A glutamate on a loop of the target, a cupin domain-containing protein from Chloroflexota, offers a negative charge to the nanobody studied here. All structures and binding effects below come from prediction, with nothing measured in a laboratory.

Target sequence: MEPIFLTDWRQFVVFSIEGPHPKVLIETDTLKSVIVGLESGQQIPPHPAPTAVYHFLDGSGWMIVDEKRFPVQAGTTIVVPQGVQRGVEAKSKLSFLGTHSGEKTSEDQQL

Starting nanobody: EVQLVESGGGVVQPGGSLRLSCVASRITFRDSNMAWYRQTPGNQRDWLATINQFGWKFYADSVKGRFTVSRDNAKNTVYLQMNSLRPEDTALYYCRDRDNDYWGQGTLVTVSS

Numbering runs sequentially along each chain, without an antibody scheme. The glutamate, target E18, meets binder Y37, W47, T50 and R96. The binder's CDR2 lies against target G19, P20, P22 and nearby hydrophobic residues, while CDR1 and CDR3 meet target H21. Every substitution is in the binder, and each round builds on the best design so far.

Q: Do F58E and D99E impair binding?

A: Yes, predicted binding is impaired. Beforehand, F58 in CDR2 rests on target G19 and P20, and D99 in CDR3 hydrogen-bonds to target H21. The variant cannot be placed reliably, so its contacts are unknown and neither substitution can be singled out.

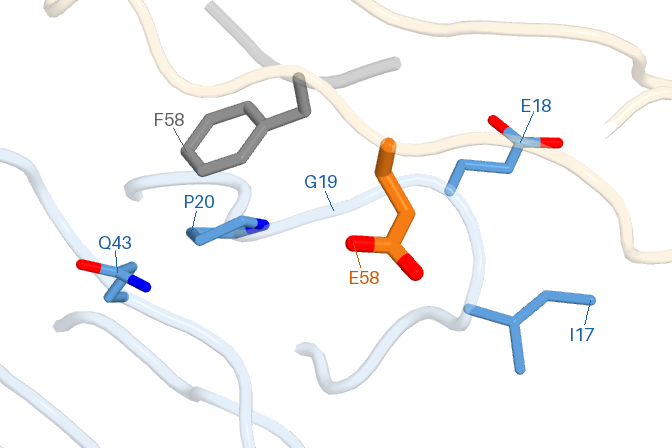
F58E near target G19 and P20, with the old side chain gray, the new one orange and target residues blue. Throughout, dashed lines are the polar contacts of just the one model drawn; a bond that most other predictions lack is treated as absent in the text.

Q: Would F54A disrupt binding?

A: Yes, modelled binding is disrupted. The CDR2 phenylalanine covers target P22, V34, Q110 and L111. With alanine, no dependable binding position emerges, plausibly because a methyl group cannot cover that largely hydrophobic patch.

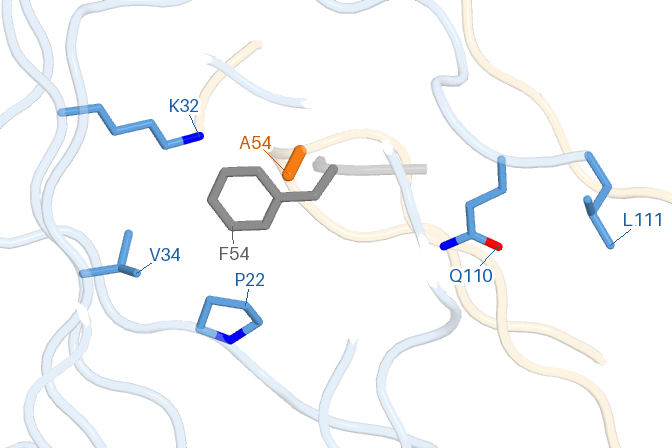
F54A beside target P22, V34, Q110 and L111.

Q: Should I prioritize T28N with K57I?

A: Yes, predicted binding rises, and both are carried forward. Neither CDR1 position 28 nor CDR2 position 57 steadily touches the target, before or after. Binder F54 and W56 actually lose interactions with target L111, so the contacts do not explain the gain.

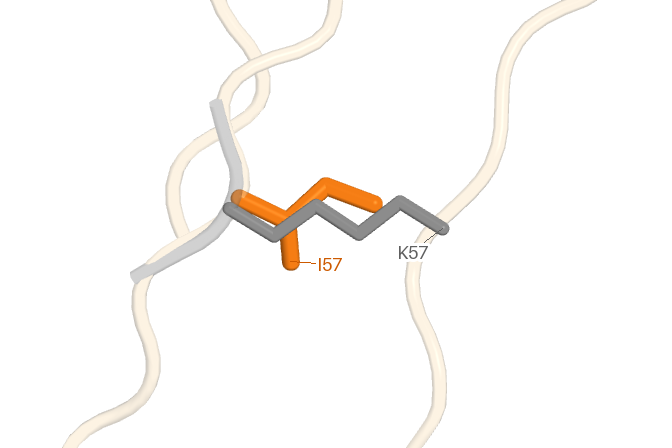
K57I, with no target residue close enough to draw.

Q: Is binding impaired by N52I and F58Y?

A: Not at all; it is predicted to be greatly enhanced, and both are kept. In CDR2, N52 only grazes target P20 and P22, whereas isoleucine settles against P22. Y58 retains the ring contact with target G19 and P20 and adds a hydrogen bond to the backbone of Q43. Better nonpolar packing and the new hydroxyl could both contribute.

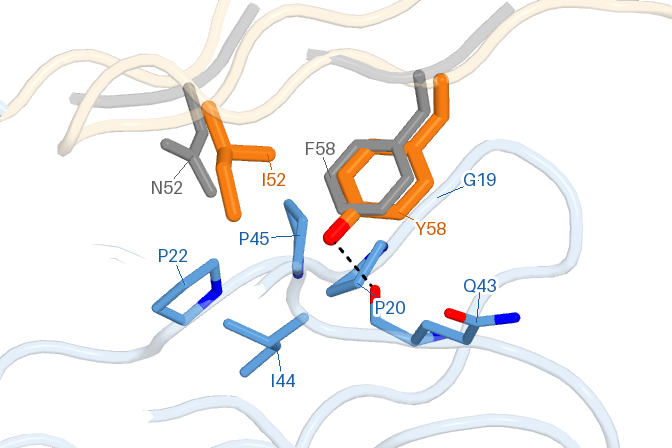
N52I and F58Y near target G19, P20, P22 and Q43.

Q: Do R30F and I52Y weaken or strengthen the grip?

A: They weaken the computed grip greatly. Position 30 in CDR1 only brushes the target's tail with either side chain. Y52 lies on target G19 and P20 instead of P22, the binder shifts, and its R96 loses the salt bridge to target E18. Tyrosine may be too bulky here, though it is not tested alone.

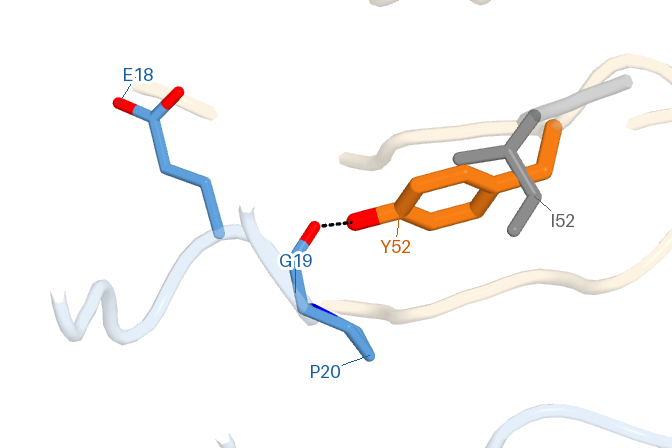
I52Y near target E18, G19 and P20, with the old binder laid onto the new pose.

Q: Does F29V compromise binding relative to the best design so far?

A: No, it is a predicted improvement and is carried forward. Neither side chain at this CDR1 position makes lasting target contact. Elsewhere, binder W47 gains a hydrogen bond to the backbone of target E18, while binder D31 loses both an unfavorable approach to target E27 and a salt bridge to K32. The benefit is presumably indirect.

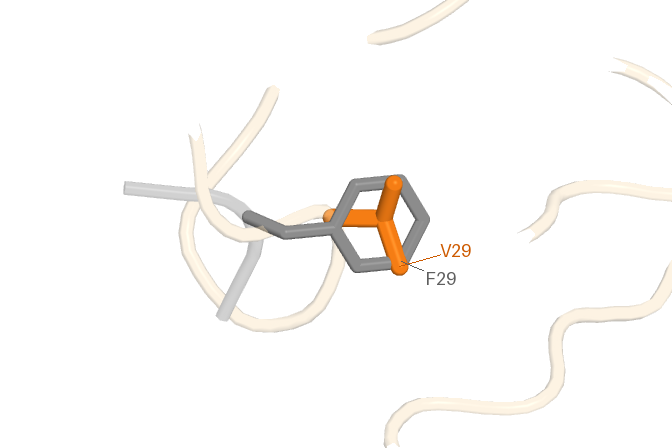
F29V, with the old binder laid onto the new pose and no target residue near enough to draw.

Q: Do R30A and I52L impair binding?

A: Yes, severely, in the prediction. Position 30 gives up only a glancing contact with target E107. Leucine at 52 sits on target P20 instead of P22, and binder F54 loses target V34. Side-chain shape may matter as well as hydrophobicity, although R30A could share the blame.

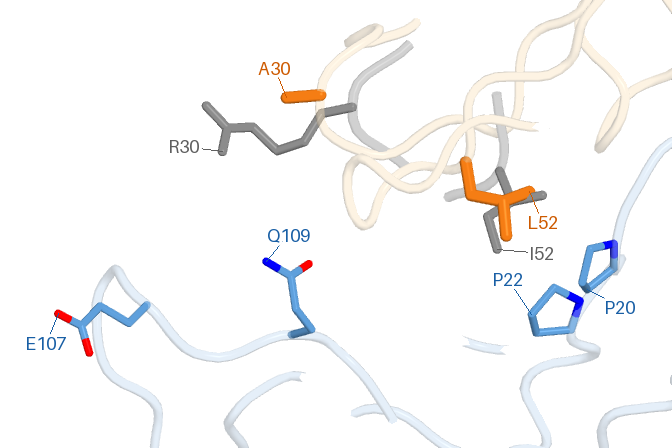
I52L and R30A near target P20, P22, E107 and Q109.

Q: Would F54N and D99E disrupt binding?

A: Yes, expected binding falls. F54 covers target P22, K32, V34 and L111, but asparagine merely skims K32. E99 keeps the hydrogen bond to target H21 and adds a salt bridge to K23, which apparently does not make up for the missing ring.

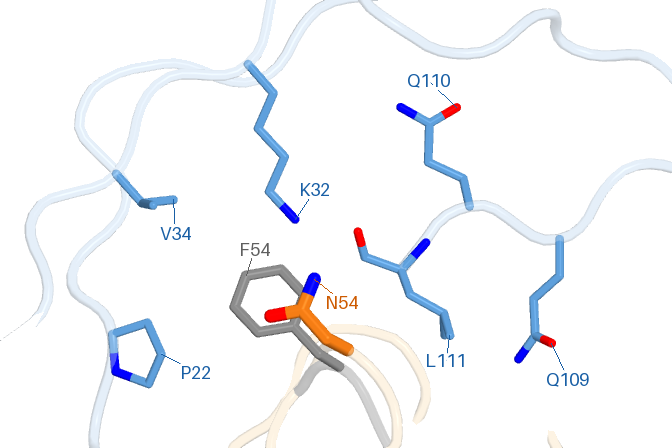
F54N beside target P22, K32, V34 and L111.

Q: Should I prioritize G55R with Y58S?

A: No, predicted binding falls sharply. Position 55 in CDR2 trades a faint contact with target Q109 for one with P45. Serine at 58 hardly reaches target G19 and P20 and loses the Q43 hydrogen bond. The binder shifts, pulling F54 off target P22 and V34. Losing either the ring or glycine's flexibility could be responsible.

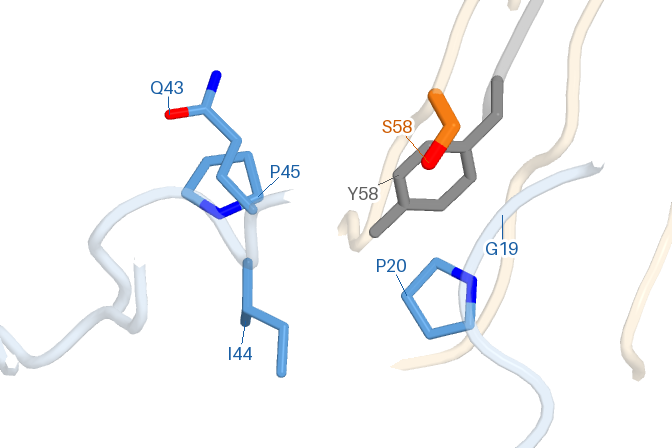
Y58S near target G19, P20 and Q43.

Q: Is binding impaired by R30L and F54H?

A: Yes, modelled binding is impaired. L30 drops arginine's marginal contact with target E107. H54 only grazes target P22 and K32 and no longer covers V34 or L111, suggesting that a smaller, more polar ring suits this patch poorly.

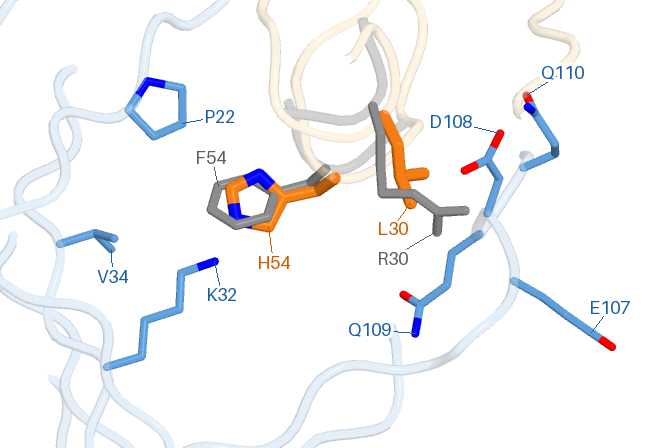
F54H and R30L near target P22, K32, V34 and E107.

Q: Do N33T and Y58F weaken or strengthen the grip?

A: They weaken the predicted grip greatly. Threonine at CDR1 position 33 still rests on target H21, and F58 still covers target G19 and P20. However, the hydrogen bond to target Q43 goes with the hydroxyl, and binder R98 rearranges its bonds to the loop. Either substitution may contribute.

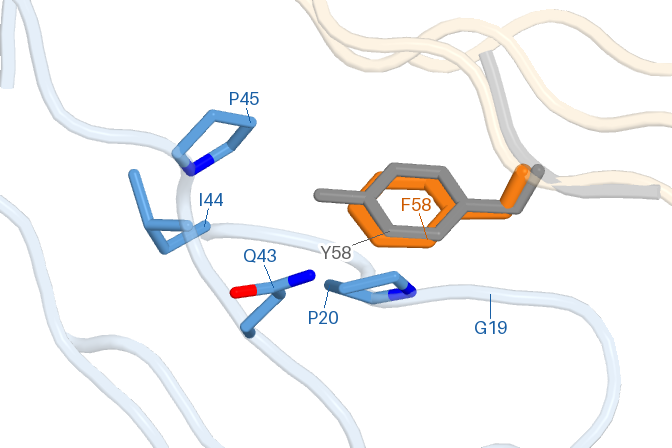
Y58F beside target G19, P20 and Q43.

Q: Do I52Y and R98S compromise binding?

A: Yes, heavily, according to the prediction, which finds no trustworthy arrangement. Beforehand, I52 contacts target P22, while R98 in CDR3 lies on target H21 and hydrogen-bonds to the backbone of G19 and P20. Serine is probably too short for that job, and tyrosine may crowd the loop.

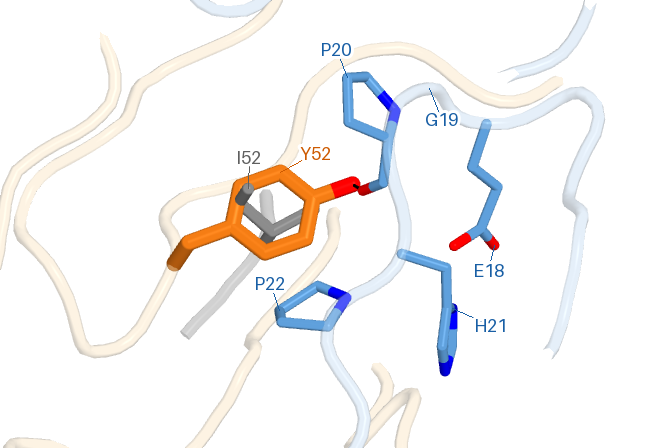
I52Y near target G19, P20, H21 and P22.

Q: Do Q53E and R98K impair binding?

A: Yes, computed binding is badly impaired. Q53 in CDR2 just brushes target P22 and V24; glutamate pairs with target K32 but approaches the negative E27. K98 forms a salt bridge with target E18 while abandoning arginine's backbone bonds and H21 contact. The new charge pairs seem a poor exchange.

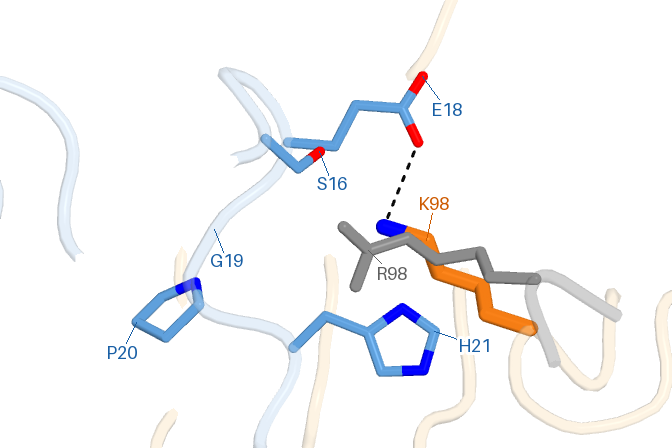
R98K near target E18, G19, P20 and H21.

Q: Would D99L disrupt binding?

A: Yes, predicted binding is severely disrupted, and the complex can no longer be modelled with confidence. Leucine's side chain cannot reproduce aspartate's hydrogen bond to target H21, which suggests that this spot needs a polar partner.

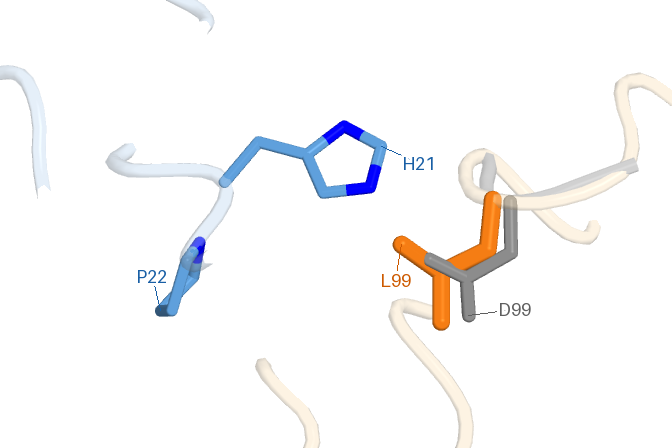
D99L near target H21 and P22, with the variant laid onto the earlier design's pose.

Q: Should I prioritize I52N?

A: No, expected binding drops steeply. Restoring asparagine replaces firm contact with target P22 by a light touch on P20 and P22, and binder W56 loses target P45 and H47. This lone substitution shows that isoleucine matters, probably by seating CDR2 against the proline.

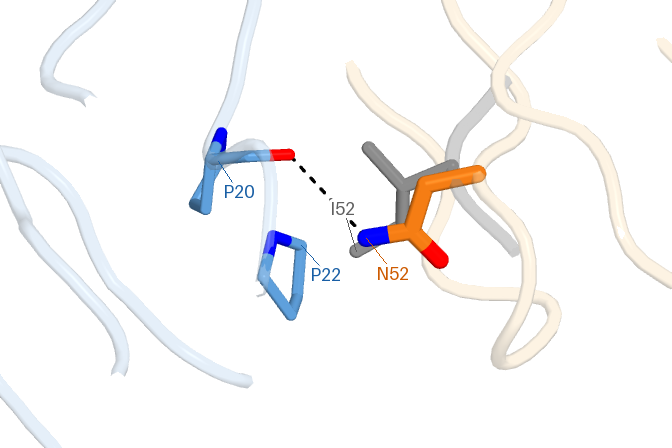
I52N beside target P20 and P22.

Q: Is binding impaired by F54N alone?

A: Yes, it is predicted to be impaired. Asparagine again gives up target P22, V34 and L111 and scarcely reaches K32. The loss appears without D99E, supporting the need for a large hydrophobic side chain.

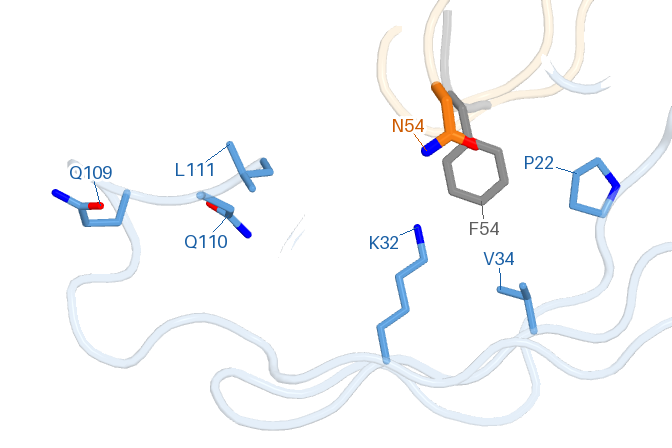
F54N near target P22, K32, V34 and L111.

Q: Do Y58F and D99S weaken or strengthen the grip?

A: They weaken the modelled grip greatly. F58 touches target G19, P20 and Q43 but cannot hydrogen-bond to Q43, and S99 hardly reaches target H21. The binder shifts, and its F54 leaves target P22. Both lost hydrogen bonds may count.

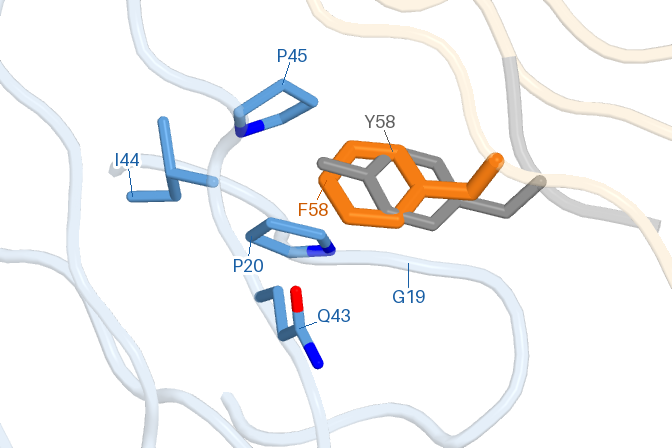
Y58F near target G19, P20 and Q43.

The best design overall comes from round 6. It carries T28N, F29V, N52I, K57I and F58Y, and is predicted to bind far better than the start, with a confidently modelled interface.

Final nanobody: EVQLVESGGGVVQPGGSLRLSCVASRINVRDSNMAWYRQTPGNQRDWLATIIQFGWIYYADSVKGRFTVSRDNAKNTVYLQMNSLRPEDTALYYCRDRDNDYWGQGTLVTVSS

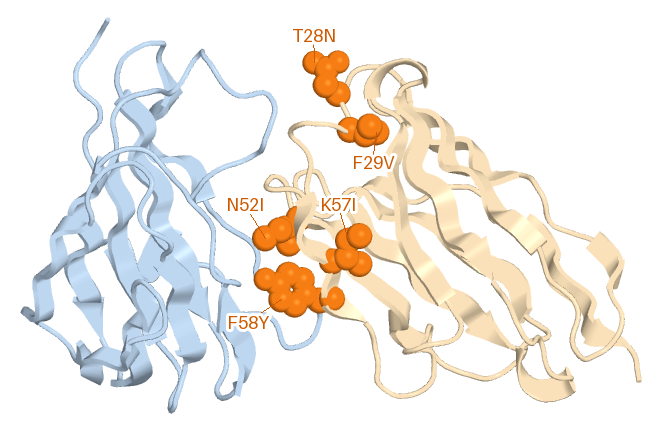
The final complex, with the target pale blue, the binder pale orange and side chains that differ from the start as orange spheres.

The predictions favor a binder that holds the target's loop from E18 to P22. Binder Y37, W47, T50 and R96 surround E18, and W56 covers target I44, P45, H47 and L111, though none of these binder positions is varied. Single substitutions support isoleucine at 52 against target P22, phenylalanine at 54 on the patch around target V34, and aspartate at 99 facing target H21. Paired substitutions suggest keeping tyrosine at 58 for its ring and its bond to target Q43, and arginine at 98 for the loop backbone. N28, V29 and I57 belong to the favored design without steady contacts of their own.

The predictions argue against small or polar residues at 54, asparagine at 52 and leucine at 99, and less directly against leucine or tyrosine at 52. They also disfavor designs that gain salt bridges while giving up packing and backbone hydrogen bonds.